Tuning a minibinder against an HTH-like domain

The target is an HTH-like domain-containing protein from Gammaproteobacteria.

Target sequence: MRTSELIEHIKSEVAQAALDKNKDAVNMYLVVKYANQLKDLNPIDFALSIGRKESYATEFRKGLKLAVIIEERGL

Starting minibinder, 77 residues: QSAQEKLRALARLLEEAKKMSTLEDQISFLSVLIFFGKEFYENAKNTDPKMAKKFKRIIKKLKKAEREAVKEEKKEN

Computed backbone of the complex, before any changes:
């Protein structure tokens, strides 16, 4: 999957999850799941590209750190 | 990665979540693990019912840990 297609997928899933008040959990899960493809992106640019405020860059960085832990433990 | 290896990894990660420095981080991590658990359950439910049952059990443990962390965070706020 190309990165542009991944960004659009995440944007869509996050928008859908907002309808169920589950936006932040789904967003973090998707960042962790796709971290290897997302890790080199600028955090502010990522946040804006998925329809979030620039302040989401902090949560994006957190998600990438969680992904490292999760990978180290064998997922 | 086998379903059994994924199950063991979730158990280890549950223990790692308890070591997070803040309750906010612990809750975020557990929420993510619950989503992975649900994915693994869905992948197993029609082809490996014994593993699917084990994934349901670990999801329950993860949800319990998340609820406990949320309650503790509310007491601190």
């Amino acid at each position: 999957m190309r990165t542009s297609e991944l960004i659009e997928h995440i944007k869509s899933e996050v928008a859908q999850a907002a309808l169920d008040k589950n936006k932040d959990a789904v967003n973090m899960y998707l960042v962790v799941k796709y971290a290897n493809q997302l890790k080199d992106l600028n955090p502010i640019d990522f946040a804006l590209s998925i329809g979030r405020k620039e302040s989401y860059a902090t949560e994006f960085r957190k998600g990438l750190k969680l992904a490292v832990i999760i990978e180290e433990r064998g997922l | 990665q086998s379903a059994q290896e994924k199950l063991r990894a979730l158990a280890r990660l549950l223990e790692e979540a308890k070591k997070m420095s803040t309750l906010e981080d612990q809750i975020s991590f557990l929420s993510v693990l619950i989503f992975f658990g649900k994915e693994f359950y869905e992948n197993a439910k029609n082809t490996d019912p014994k593993m699917a049952k084990k994934f349901k059990r670990i999801i329950k443990k993860l949800k319990k840990a998340e609820r406990e962390a949320v309650k503790e965070e509310k007491k601190e706020n």

Every structure and outcome described here comes from prediction rather than measurement.

The first mutant is p.Glu24Phe, in the binder's second helix, where Glu24 sits near a like charge, target Glu59. Bearing this substitution, the binder is predicted to bind far less strongly. The new ring rests against target Lys62, and the contacts do not explain why removing an apparent repulsion costs so much. The starting design remains the parent sequence, the best so far and the base for the next change.

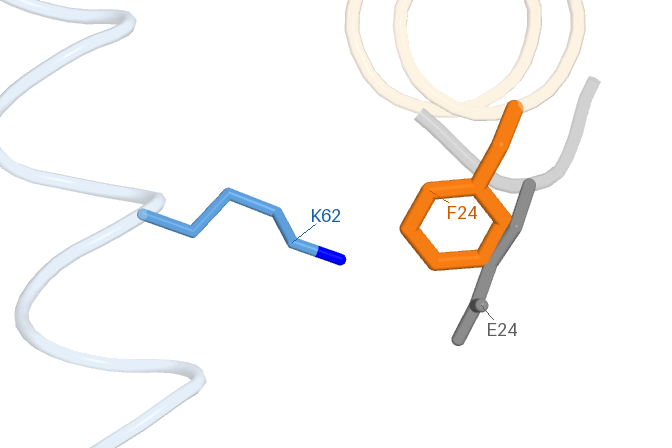
The p.Glu24Phe change beside target Lys62, with the old side chain gray, the new one orange and the target blue. In every panel, a dashed line is a polar contact in that particular model; a bond that most other predictions lack is treated as absent in the text.

Next comes p.Gln1Phe/p.Glu39Phe. Gln1, at the binder's tip, hydrogen-bonds to the backbone of target Gly74, while Glu39, in helix 2, hydrogen-bonds to target Tyr29 and forms a salt bridge with target Lys33. Following these changes, the complex shows greatly impaired predicted binding. The binder can no longer be placed reliably. Phenylalanine cannot make any of those polar links, which may be the cause, though either change could be responsible.

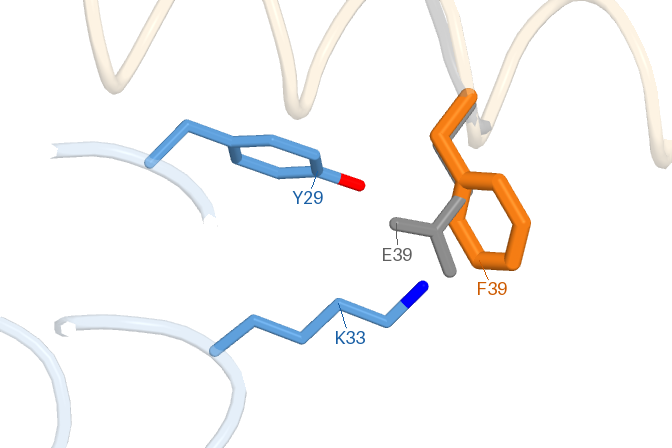
The p.Glu39Phe change near target Tyr29 and Lys33, with the mutant overlaid on the parent's pose.

The p.Ala9Phe mutant enlarges a helix 1 residue that lies against target Leu75. With it in place, the modelled binder falls far short of the parent sequence. Phe9 touches target Gly74 and Leu75, but binder Leu13 loses target Ile70 and binder Val32 loses target Tyr29. The ring probably props the surfaces apart.

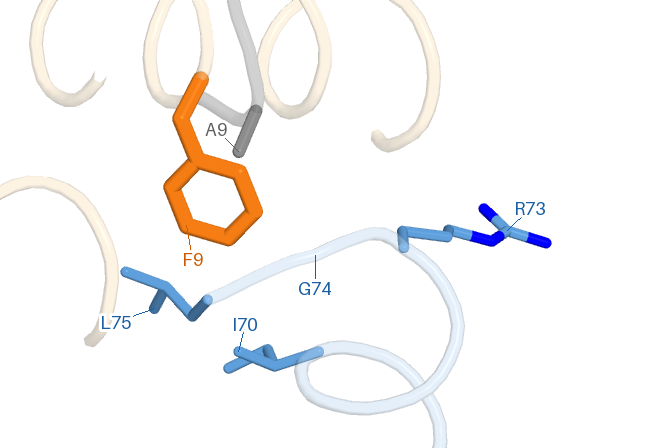
The p.Ala9Phe change with target Ile70, Arg73, Gly74 and Leu75.

One position along, p.Leu10Asp replaces a leucine that only grazes target Leu75. This mutant is predicted to engage the target much less strongly than the parent sequence, and no dependable binding arrangement emerges. Leu10 may mainly support the binder's own fold, where a charge would be costly to bury.

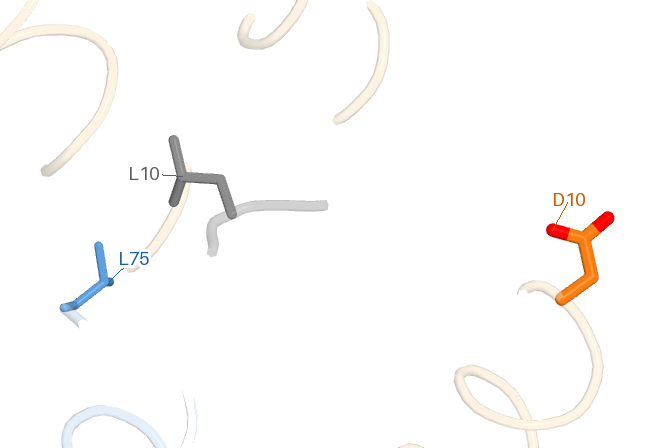
The p.Leu10Asp change near target Leu75, with the mutant overlaid on the parent's pose.

Also in helix 1, p.Arg12Asp reverses the charge of a residue that hydrogen-bonds to the backbone of target Arg73. The change makes predicted binding stronger. Asp12 hardly reaches Arg73, but binder Ala9 now contacts that arginine and binder Leu33 meets target Ile70. Removing a positive charge beside Arg73 may be worth more than the hydrogen bond. This mutant becomes the parent sequence.

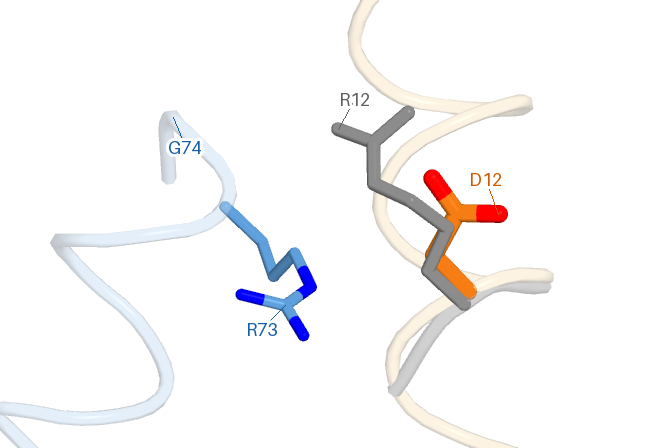
The p.Arg12Asp change beside target Arg73 and Gly74.

The p.Glu73Leu mutant alters the binder's own position 73, in helix 3, which has no lasting contact with the target. Carrying this substitution, the binder is expected to bind about as strongly as before. The leucine also stays clear of the interface, presumably why it matters little, and it is not kept.

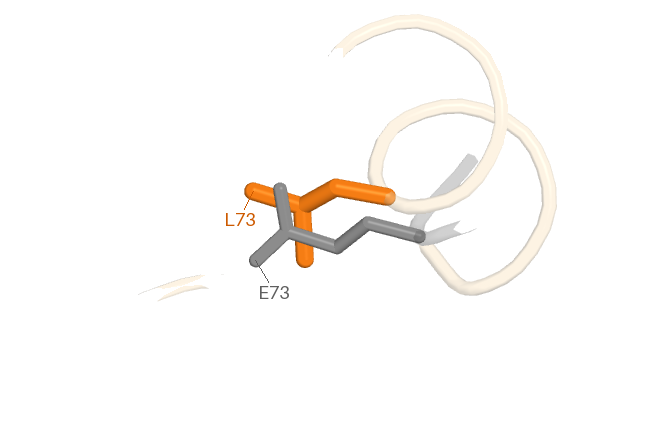
The p.Glu73Leu change, with no target residue close enough to show.

Back in helix 1, p.Leu13Glu replaces a leucine nestled among target Ile69, Ile70, Arg73 and Leu75. Following this change, the complex shows severely impaired computed binding. The binder's placement becomes uncertain. A likely reason is that a full charge is hard to accommodate among these mostly nonpolar neighbours, even with an arginine nearby.

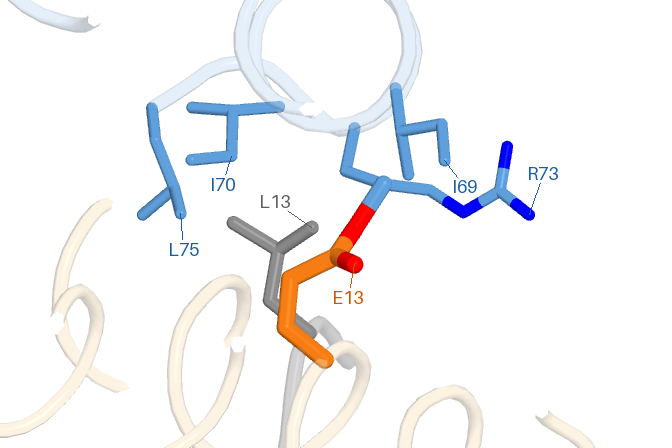
The p.Leu13Glu change among target Ile69, Ile70, Arg73 and Leu75.

The p.Gln1Ser change shortens the binder's first residue, which leans on target Gly74 and hydrogen-bonds to its backbone. With serine in place, the binder appears to match the parent sequence in predicted strength. Ser1 keeps the hydrogen bond without the packing, suggesting that glutamine's extra length adds little. The parent sequence retains Gln1.

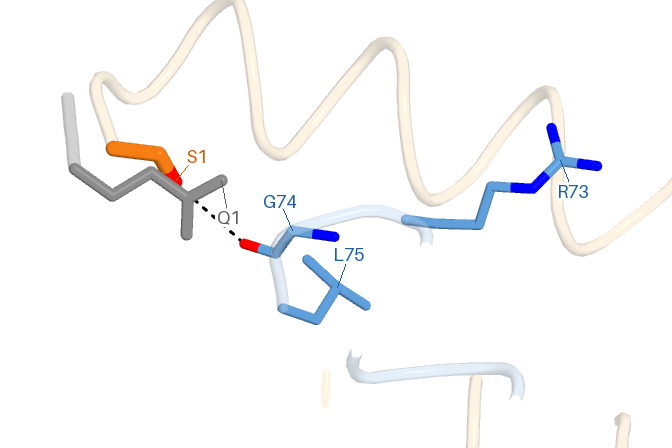
The p.Gln1Ser change near target Arg73, Gly74 and Leu75.

In helix 2, p.Phe29Tyr adds a hydroxyl to a ring that sits on target Leu66, Ile69 and Ile70. The mutant is predicted to engage the target far more weakly than the parent sequence. The tyrosine keeps Leu66 and Ile70 but loses Ile69, and binder Leu33 parts from target Ile70. This greasy patch probably offers the hydroxyl neither room nor a bonding partner.

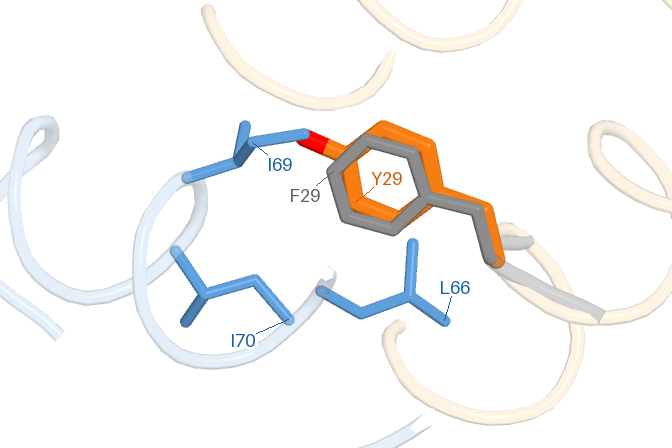
The p.Phe29Tyr change against target Leu66, Ile69 and Ile70.

The p.Asp12Arg/p.Phe29Tyr mutant alters that same ring and also restores arginine where Asp12 brushes target Arg73. Together, the changes make modelled binding much weaker. Arg12 regains its hydrogen bond to the Arg73 backbone, but the tyrosine again misses target Ile69 and binder Leu33 again loses target Ile70. The recovered bond evidently does not rescue the tyrosine, and the parent sequence keeps Asp12 and Phe29.

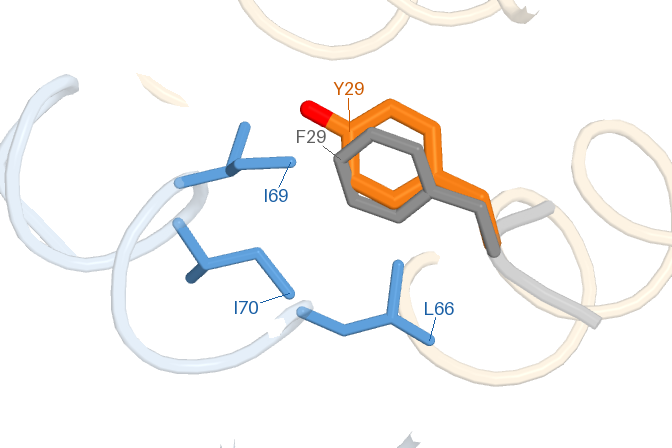
The p.Phe29Tyr change in the double mutant, with target Leu66, Ile69 and Ile70.

Now p.Glu24Phe is made in the Asp12 background, where binder Glu24 still lies near target Glu59. Bearing this substitution, the binder is predicted to bind much less strongly. Phe24 only skims target Glu59 and Lys62. Two similar results suggest that an aromatic ring is a poor trade for glutamate at this charged edge.

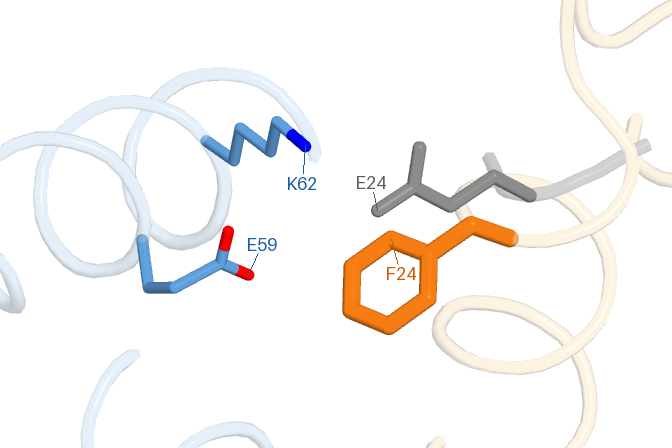
The p.Glu24Phe change near target Glu59 and Lys62.

The p.Leu13Phe mutant puts a ring where the binder's leucine meets target Ile69, Ile70, Arg73 and Leu75. Following the change, the complex shows sharply reduced predicted binding. Phe13 reaches the same residues, but its neighbours suffer: target Arg73 loses its contact with binder Ala9 and its salt bridge with binder Glu16, while binder Phe29 loses target Ile69. The ring seems too bulky for the site.

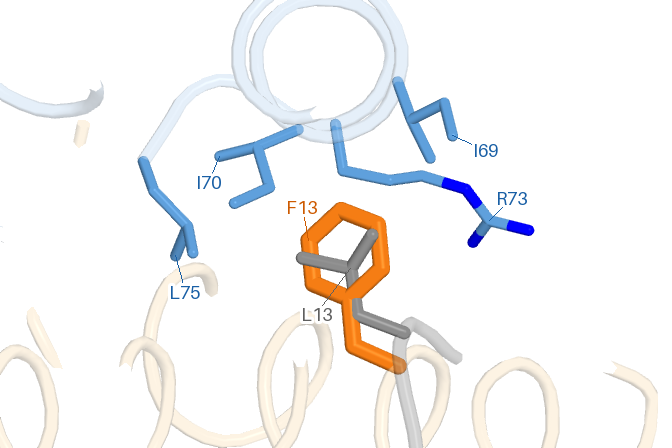
The p.Leu13Phe change among target Ile69, Ile70, Arg73 and Leu75.

A turn further along helix 1, p.Glu16Ala removes the glutamate that lies against target Arg73 and pairs with its charge. With alanine in place, the modelled binder performs about as well as the parent sequence. Ala16 scarcely reaches Arg73, and binder Ala9 loses its contact there too. The salt bridge may contribute little, as is common when water competes for both charges. The change is not carried forward.

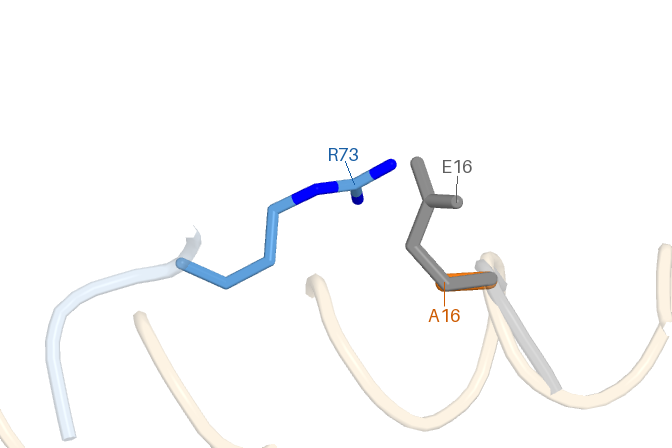
The p.Glu16Ala change beside target Arg73.

The p.Leu13Asn change brings a neutral amide to the leucine's place among target Ile69, Ile70, Arg73 and Leu75. This mutant is predicted to engage the target more strongly than the parent sequence, and takes over that role. Asn13 touches Ile70 and Arg73 and hydrogen-bonds to the Arg73 backbone. Close to leucine in size and uncharged, asparagine probably supplies that bond without crowding the site.

The surrounding contacts shift as well. Binder Ala9, Val32 and Phe36 gain target Gly74, Leu66 and Leu75, respectively, while binder Lys6, Ala9 and Leu33 lose target Leu75, Arg73 and Ile70, so the new bond may be only part of the explanation.

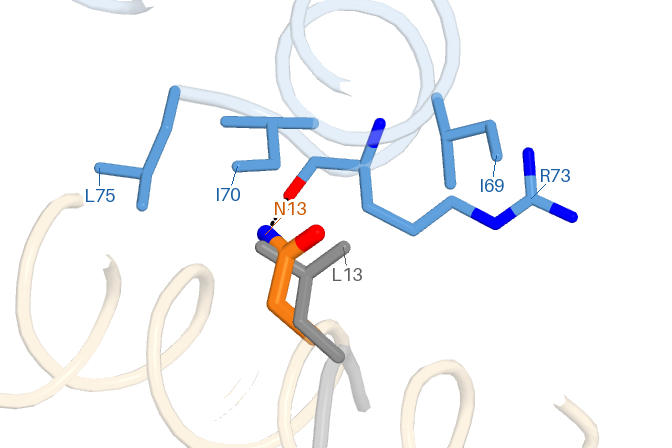
The p.Leu13Asn change among target Ile69, Ile70, Arg73 and Leu75.

The p.Asn13Arg/p.Ser31Phe mutant replaces that asparagine, with its hold on target Ile70 and Arg73, along with a helix 2 serine that grazes target Ala25. The pair makes predicted binding far weaker, leaving no trustworthy picture of the contacts. Arg13 might crowd the site and repel target Arg73, but its effect cannot be separated from that of Phe31.

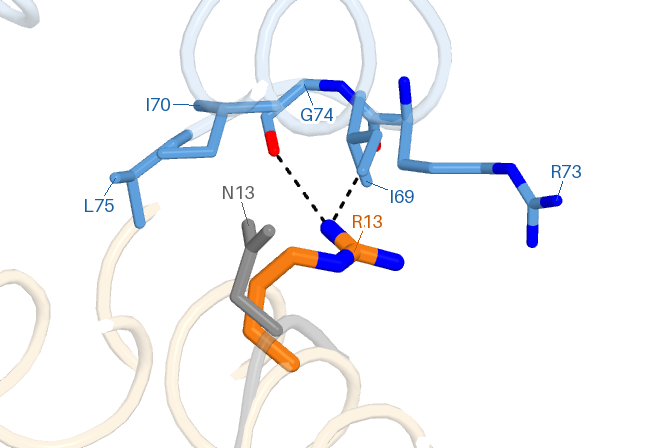
The p.Asn13Arg change with target Ile69, Ile70, Arg73, Gly74 and Leu75.

In p.Ala9Asn/p.Asp12Lys, both changes fall in helix 1, where Ala9 rests on target Gly74 and Leu75 and Asp12 lightly touches target Arg73. Bearing these substitutions, the binder is expected to bind far less strongly. The new residues keep those contacts and binder Leu10 gains target Leu75, but binder Gln1 and Asn13 lose their hydrogen bonds to the target backbone, and Asn13 leaves target Ile70. Extra bulk at position 9, positive charge at position 12, or both may be to blame.

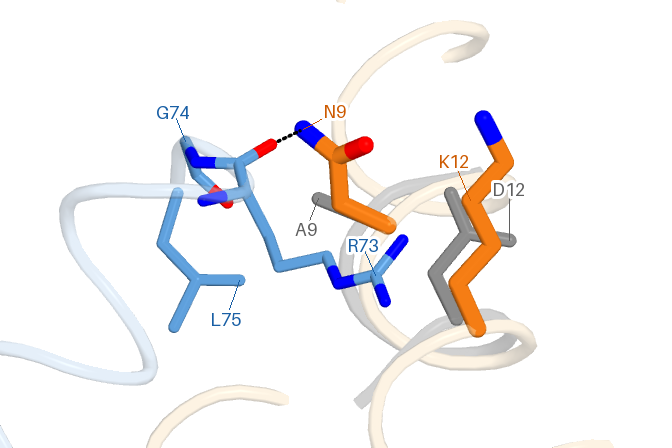
The p.Ala9Asn/p.Asp12Lys changes near target Arg73, Gly74 and Leu75.

The p.Arg8Glu/p.Phe35Leu mutant alters Arg8 in helix 1, which makes no consistent target contact, and Phe35 in helix 2, which covers target Ala25, Val26 and Tyr29. Following these changes, the complex shows improved predicted binding, and both are kept. Leu35 covers the same residues and Glu8 remains off the interface, so the contacts do not explain the gain. A better fit for leucine or a longer-range charge effect is possible, but neither change is tested alone.

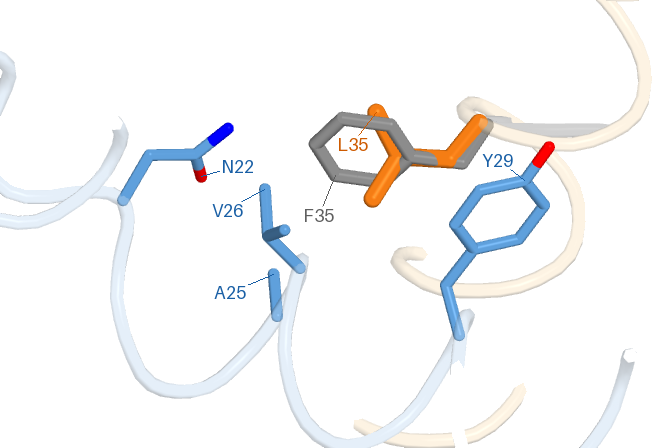
The p.Phe35Leu change with target Asn22, Ala25, Val26 and Tyr29.

The best design overall therefore carries p.Arg8Glu/p.Arg12Asp/p.Leu13Asn/p.Phe35Leu. Its interface is confidently modelled, and it is predicted to bind far better than the starting design.

Final sequence: QSAQEKLEALADNLEEAKKMSTLEDQISFLSVLILFGKEFYENAKNTDPKMAKKFKRIIKKLKKAEREAVKEEKKEN

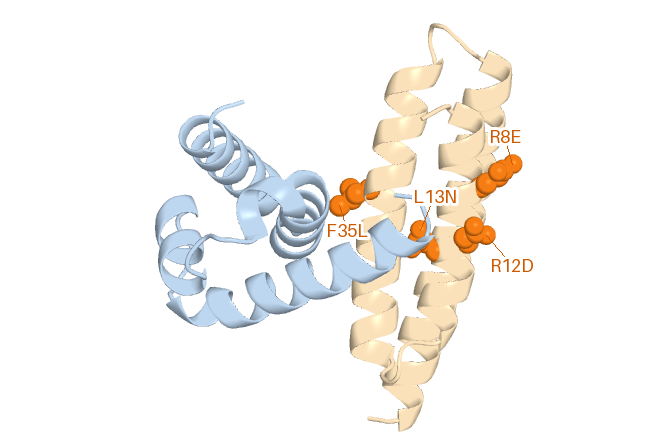
The final complex, with the target pale blue, the binder pale orange and side chains that differ from the start as orange spheres.

Against this target, the predictions favor a largely nonpolar face on binder helix 2. Binder Phe29 covers target Leu66, Ile69 and Ile70 and does best without a hydroxyl, while a leucine at binder position 35 is enough to cover target Ala25, Val26 and Tyr29. Binder Val32 and Phe36 meet the target helix around Tyr29, and binder Phe40 meets target Leu75, though no alternatives to these three are tested. Binder Glu39 adds polar links to target Tyr29 and Lys33 that look worth keeping.

At the target's C-terminal end, from Arg73 to Leu75, the predictions favor compact binder side chains and hydrogen bonds to the target backbone: a small alanine at position 9, aspartate over arginine at 12, and neutral asparagine at 13. Binder position 1 accepts serine and position 16 accepts alanine with little predicted effect. The changes to avoid in the binder are added bulk at 9 or 13, an acidic residue at 10 or 13, phenylalanine at 24 and tyrosine at 29.